The target is a TIGR02391 family protein from Halobacteroides halobius.

Target sequence, possibly a single domain: MQFREDHFQELIGEWTLVPELLFHQSITEEAWPSMKIGKYDNAVFEAFKLVEIRVREIGNFPQDKIGVALIREAFNVDSGPLQNFDLPKAEQEAISHFFSGAIGLYKNPHSHRKVELEFKEAFEMVLIASHLLSKLDSIEERISEKIYNMLRL

Starting nanobody, numbered sequentially along the chain: QVQLVESGGSLVQPGGSLRLSCAASGRTSSIFAMGWFRQAPGKEREFVAAIFWVLGVTNYADSAKGRFTLSRDNTKNTVYLQMNSLKPDDTAVYYCAAGDPDGSVGDPDNYDYWGQGTQVTVSS

The predicted pose of the binder on its target:
Amino acid sequence: MQFREDHFQELIGEWTLVPELLFHQSITEEAWPSMKIGKYDNAVFEAFKLVEIRVREIGNFPQDKIGVALIREAFNVDSGPLQNFDLPKAEQEAISHFFSGAIGLYKNPHSHRKVELEFKEAFEMVLIASHLLSKLDSIEERISEKIYNMLRL
Amino acid sequence: QVQLVESGGSLVQPGGSLRLSCAASGRTSSIFAMGWFRQAPGKEREFVAAIFWVLGVTNYADSAKGRFTLSRDNTKNTVYLQMNSLKPDDTAVYYCAAGDPDGSVGDPDNYDYWGQGTQVTVSS
Repeated sequence: MQFREDHFQELIGEWTLVPELLFHQSITEEAWPSMKIGKYDNAVFEAFKLVEIRVREIGNFPQDKIGVALIREAFNVDSGPLQNFDLPKAEQEAISHFFSGAIGLYKNPHSHRKVELEFKEAFEMVLIASHLLSKLDSIEERISEKIYNMLRL
Repeated sequence: QVQLVESGGSLVQPGGSLRLSCAASGRTSSIFAMGWFRQAPGKEREFVAAIFWVLGVTNYADSAKGRFTLSRDNTKNTVYLQMNSLKPDDTAVYYCAAGDPDGSVGDPDNYDYWGQGTQVTVSS
């Protein structure tokens, strides 16, 4: 690394970075404010709640479908509405495990409440959520293109 | 390997309402859209409405807009057609269709699976 770690932390902690360019917009709007005021557990919870909400919205799931159960149904390799069945089965399983593992580990604060988060670790977790949201945008785009083609006559 | 079972067809008076159901079973991973078509005696099968399995997108024929509402039970592989302000011209056998259309959603030839139909009669 060509610059000092404390300089990197200063850039992140000050508004010299443009969060809209670094994070998914939903993270910038809904989770980053908690990060800025030091509420790191809240920021991580809010970030992964956004992932869960997007999965529920794209898959048209009921409001009371939540957590790991929601993710496993959404990416089910036999029937999941967010699954890409054109991919090899191993890749279908990988995306299902990736989302469900992230939600299971990071959305539920009771699973991790014995460990206080520092800024650096919380930032890493929020970046993971940001990346998952970007994947969901790509999934939604794929599905929307398919629907649009069927509607255009 | 998808089976579609329609229900809810009956005789109603003009201006009345009726709710049709279509339950899908079997290999439902092959379903991307479900729709309703209708066929009156001596006429061709006509598109009524379709719903996509994801994103909640719906599409209606002009004859159905404002009077019919297509919805899905998010916990089941079931769609519902709520028909309001029914007219004698709505008299037909209503068919549920499902599949992954390879073209227009309104073209019955693009659907792989069909139910047996349910009779709706609107008469005074």

All structures and binding changes here are computed predictions, not measurements.

True or false: with F52W+L55F, the nanobody binds less well than the starting design? True, it is predicted to bind far less well. In CDR2, F52 rests against the target's helical residues I147, M150 and L151, while L55 fits among the target's I58, E140, I143 and S144. The mutant cannot be placed reliably, perhaps because the larger rings crowd these sites. The starting design remains the incumbent, the best so far.

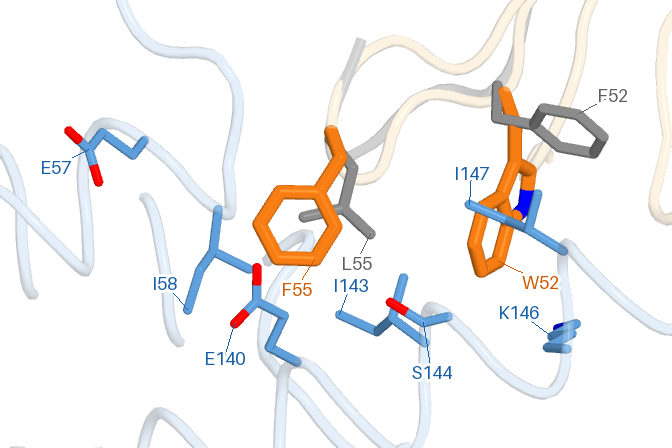
F52W+L55F overlaid on the incumbent's pose, with old side chains gray, new ones orange, and target residues including I58, I143 and I147 blue. Each close-up shows one of several predicted models, with close polar atoms joined by dashes; the text goes by what most predictions agree on, which may be fewer bonds.

Could F32L+V57L boost affinity for the target? No, predicted binding drops sharply. F32 in CDR1 covers the target's I143, K146, I147 and M150, and V57 in CDR2 also meets I147. Both mutations keep hydrophobic character but alter shape, which may spoil the fit. No dependable pose emerges to show how.

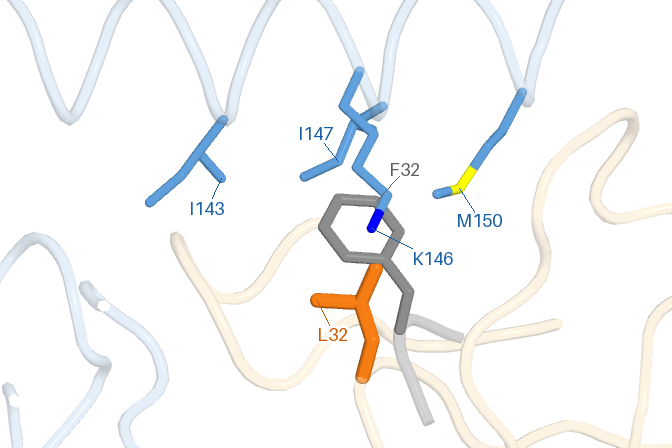
F32L beside target residues I143, K146, I147 and M150.

Can you tell whether F32L+P101V damages the interface? Yes, modelled binding suffers badly. Besides removing the F32 ring, this mutant replaces a CDR3 proline that leans on the target's M150. Proline restricts the backbone, so valine may loosen the loop, but the mutant's placement is uncertain and neither mutation is tested alone.

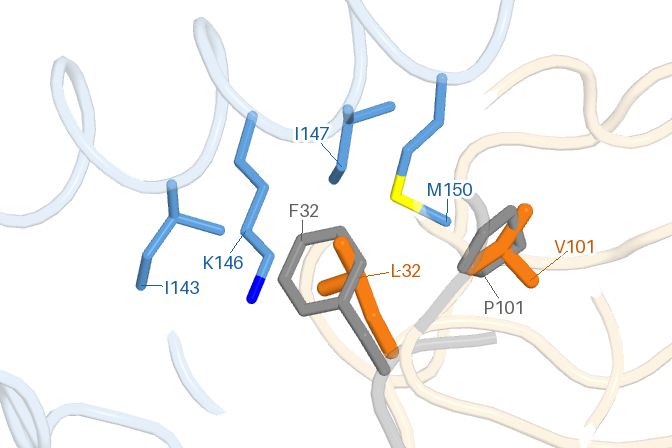
F32L+P101V with target residues I143, K146, I147 and M150.

Is binding worse or better with G103R+V105P? Far worse, the prediction says, with no clear binding geometry. In CDR3, G103 only grazes the target's M150, whereas V105 lies against it and shares a backbone hydrogen bond with it. Proline lacks an amide hydrogen and could disrupt that pairing, while arginine adds bulk and charge where there was no side chain.

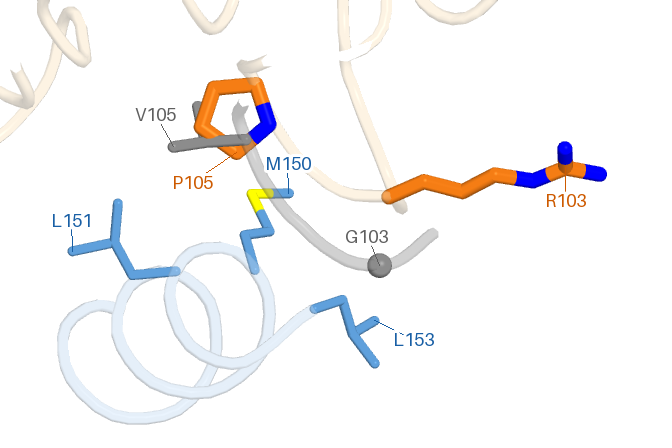
G103R+V105P near target residues M150, L151 and L153.

True or false: D100I+G103R leaves the nanobody binding less well than the incumbent? True, and the computed loss is large. D100 in CDR3 forms a salt bridge with the target's K146, which isoleucine cannot do. An arginine nearby might also repel that lysine, though there is no trustworthy pose to confirm it.

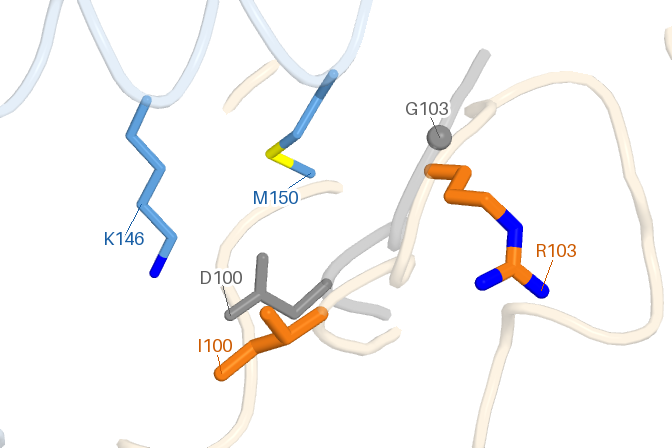
D100I+G103R with target residues K146 and M150.

Could F52G+L55Q strengthen binding? No, it is expected to weaken binding greatly, and the complex becomes uncertain. Glycine removes the ring that covers the target's I147, M150 and L151, and glutamine brings a polar amide to a position beside the target's I58 and I143. Lost hydrophobic burial is a plausible cause.

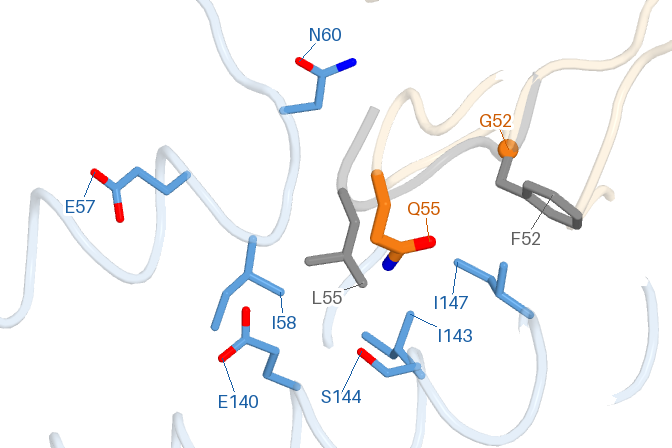
F52G+L55Q overlaid on the incumbent's pose, near target residues I58, E140, I143 and I147.

Would you say V54T+D100V harms the interface? Yes, predicted binding suffers. In CDR2, T54 keeps valine's contacts with the target's P81 and I143 and adds I58, while the binder's L55 gains the target's I147. V100, however, loses the salt bridge to K146 and finds no steady partner. That loss may outweigh the added packing, although threonine's hydroxyl could also be costly in nonpolar surroundings.

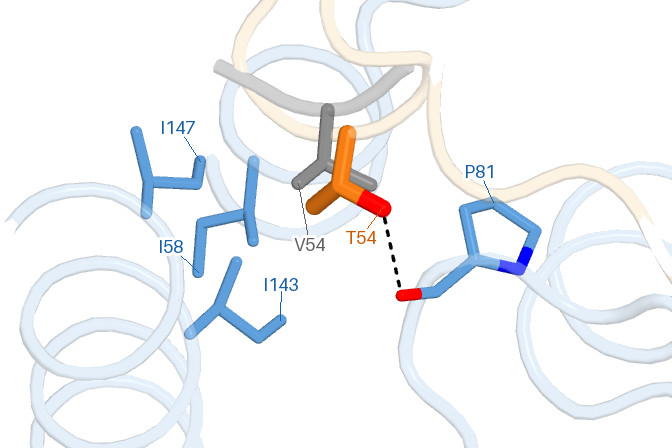
V54T among target residues I58, P81, I143 and I147.

Does binding get worse or better with S29R+F32W? Much worse, by prediction. S29 in CDR1 hydrogen-bonds to the backbone of the target's D78 and sits against its S79 and F85. Arginine is much longer, and tryptophan enlarges the ring facing the target's helix. Crowding is possible, but no reliable arrangement is found.

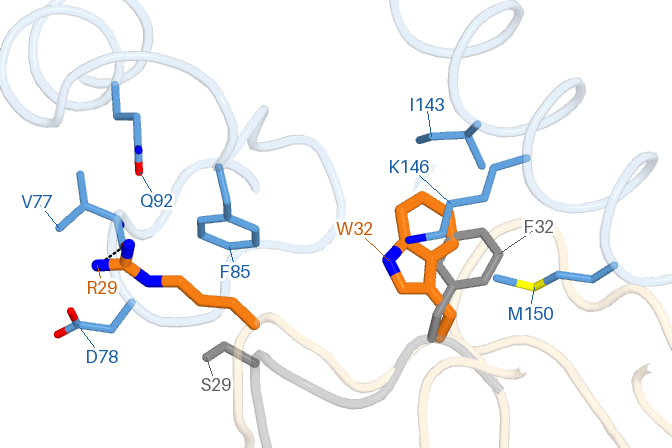
S29R+F32W with target residues including D78, F85, K146 and M150.

True or false: with L55F+G56P, the nanobody no longer matches the incumbent? True, modelled binding is far weaker and the pose unresolved. L55 shares a backbone hydrogen bond with the target's I58, and neighbouring G56 skims the target's N60. Proline permits far fewer backbone angles than glycine, so it may distort CDR2 just where phenylalanine needs more room.

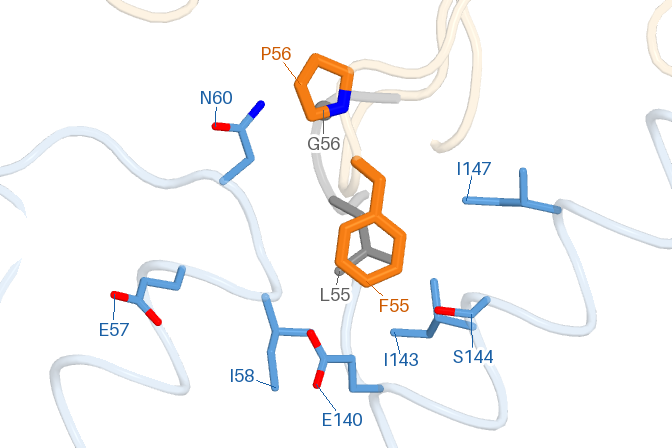
L55F+G56P near target residues I58, N60, E140 and I143.

Could F52L+L55H raise affinity? No, computed affinity falls steeply. Leucine offers the target's I147, M150 and L151 less surface than F52 does, and histidine is flatter and more polar than L55. Both could weaken CDR2's hydrophobic fit, though the new contacts cannot be established.

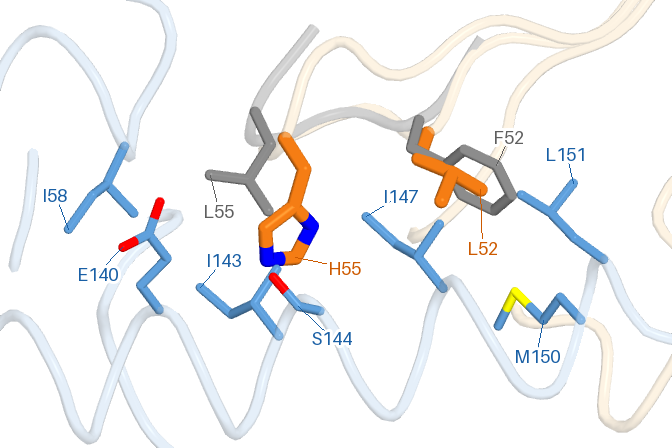
F52L+L55H overlaid on the incumbent's pose, with target residues including I58, I147, M150 and L151.

Can you say whether L55F+P101S damages the interface? Yes, binding is predicted to suffer severely, with no convincing pose. Serine gives up the rigid proline ring beside the target's M150, and phenylalanine again replaces the leucine facing the target's I58 and I143. Every mutant carrying L55F fares badly, which casts suspicion on it without isolating it.

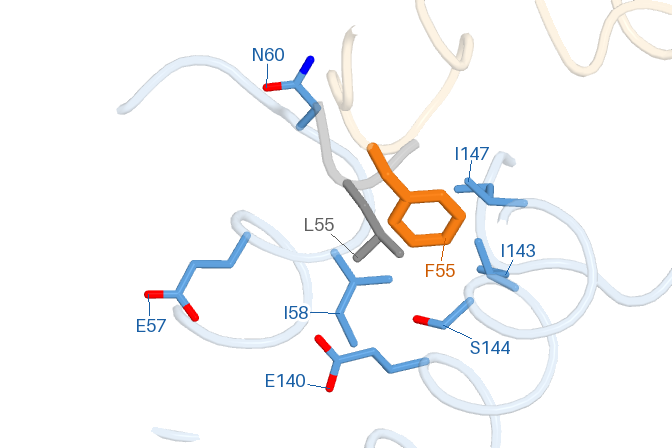
L55F overlaid on the incumbent's pose, beside target residues I58, E140, I143 and S144.

Is binding worse or better with D102E+G106Y? Better, according to the prediction. Neither CDR3 position had a steady contact before. Now Y106 lies against the target's L151 and hydrogen-bonds to its backbone, while E102 just brushes the target's M150. Elsewhere, S29 trades packing for a hydrogen bond with the target's S79, and F32 loses the target's I143. Tyrosine, offering both a ring and a hydroxyl, seems the likelier contributor. Both mutations enter the new incumbent.

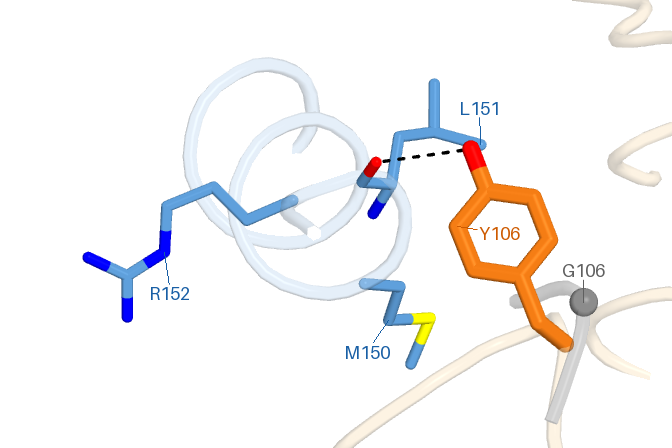
G106Y beside target residues M150, L151 and R152.

True or false: adding A33V+S104T makes the nanobody bind less well? False, it is predicted to bind better, and this mutant becomes the incumbent. Position 33 in CDR1 has no lasting target contact before or after. In CDR3, T104 skims the target's M150 as serine did and lightly reaches R152, while L55 loses the target's S144. These contacts do not explain the gain; the branched side chains might steady their loops.

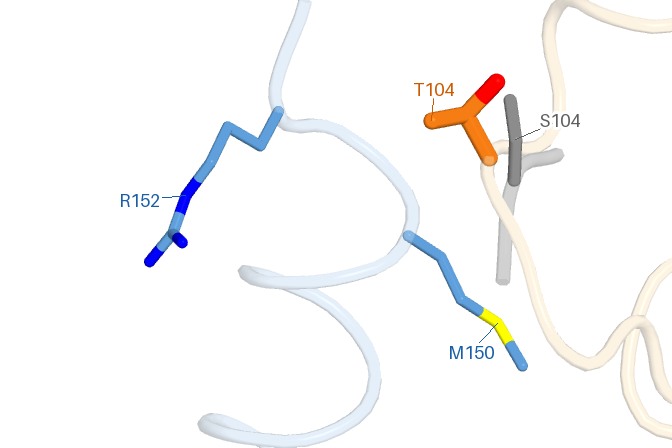
S104T near target residues M150 and R152.

Could L55I+Y106M tighten binding? No, it is expected to reduce binding. I55 keeps the backbone bond to the target's I58 and the contact with I143, but no longer packs against I58 or E140. Y106 in the incumbent covers the target's L151 and L153, whereas M106 hardly reaches L151 and loses the hydrogen bond. A new bond from T104 to the target's M150 backbone apparently cannot compensate.

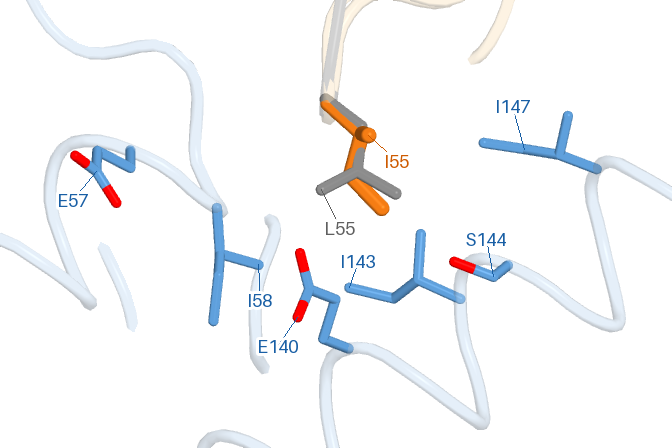
L55I among target residues including I58, E140 and I143.

Would you expect F32L+G103F to damage the interface? Yes, computed binding declines. L32 still meets the target's K146 and M150 but loses I147, and F103, for all its size, only grazes the target's N149 and M150. T104 again gains its bond to the M150 backbone. The mutant seems to exchange a well-placed ring for one with little to do.

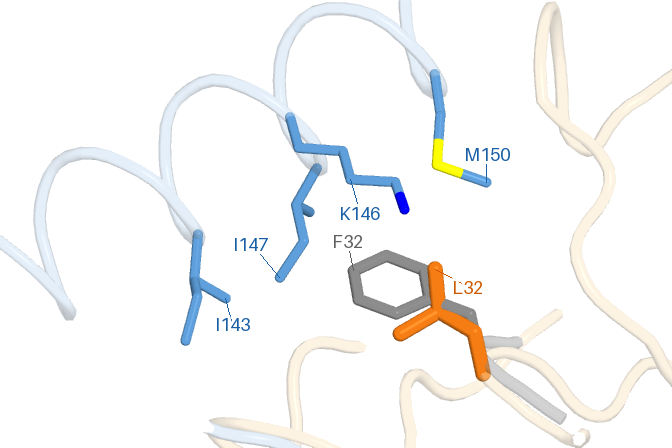
F32L facing target residues I143, K146, I147 and M150.

Is binding worse or better with S29T+G56A? Neither; predicted binding is about level, so the incumbent stays. T29 settles against the target's S79, which the incumbent's serine only brushes, and A56 skims the target's N60 just as glycine does. These peripheral sites appear to accept an extra methyl group each, without net benefit.

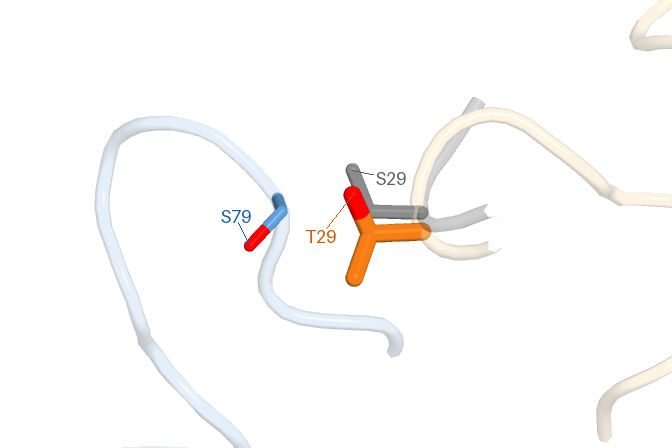
S29T beside target residue S79.

True or false: with F32L+Y106H, binding falls short of the incumbent's? True, it is modelled as weaker. L32 again loses the target's I147. H106 keeps a ring against the target's L151 and L153 but drops the hydrogen bond, probably because it lacks tyrosine's reach. Either loss could matter, despite T104 bonding to the target's M150 backbone.

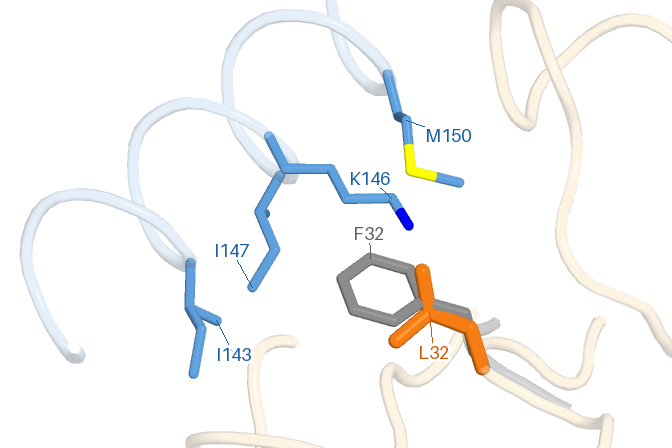
F32L with target residues I143, K146, I147 and M150.

The best design overall carries A33V+D102E+S104T+G106Y. It is predicted to bind far better than the start, with moderate confidence in its interface.

Final sequence: QVQLVESGGSLVQPGGSLRLSCAASGRTSSIFVMGWFRQAPGKEREFVAAIFWVLGVTNYADSAKGRFTLSRDNTKNTVYLQMNSLKPDDTAVYYCAAGDPEGTVYDPDNYDYWGQGTQVTVSS

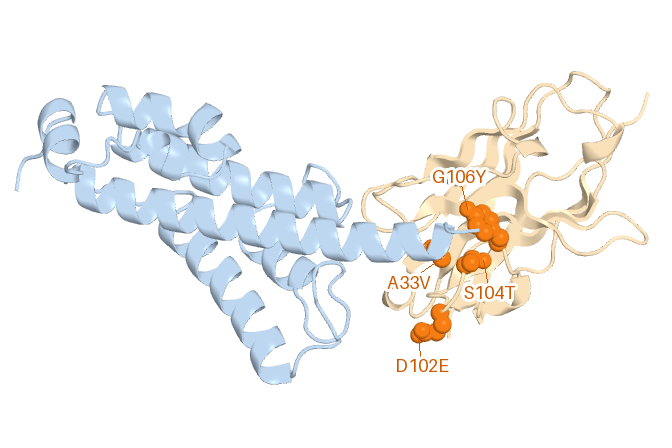
The final complex, with the target pale blue, the binder pale orange and the side chains changed from the start as orange spheres.

The predictions favor a binder that covers the target's helical patch of I143, I147, M150 and L151 with closely fitted hydrophobic side chains: phenylalanines at 32 and 52 and leucine at 55, supported by V54, V57, P101 and V105. Around these, they favor an acidic residue at 100 for the target's K146, and backbone hydrogen bonds from the binder's L55 and V105 to the target's I58 and M150. Tyrosine at 106 appears to suit the target's L151 and L153 by combining packing with a hydrogen bond. E102, V33 and T104 accompany the gains without a clear role.

Because the mutations come in pairs, individual preferences remain inferences. The predictions nonetheless argue against resizing the rings at 32 and 52, changing the shape or polarity of L55, removing the charge at 100, replacing P101 or Y106, and putting proline at 56 or 105.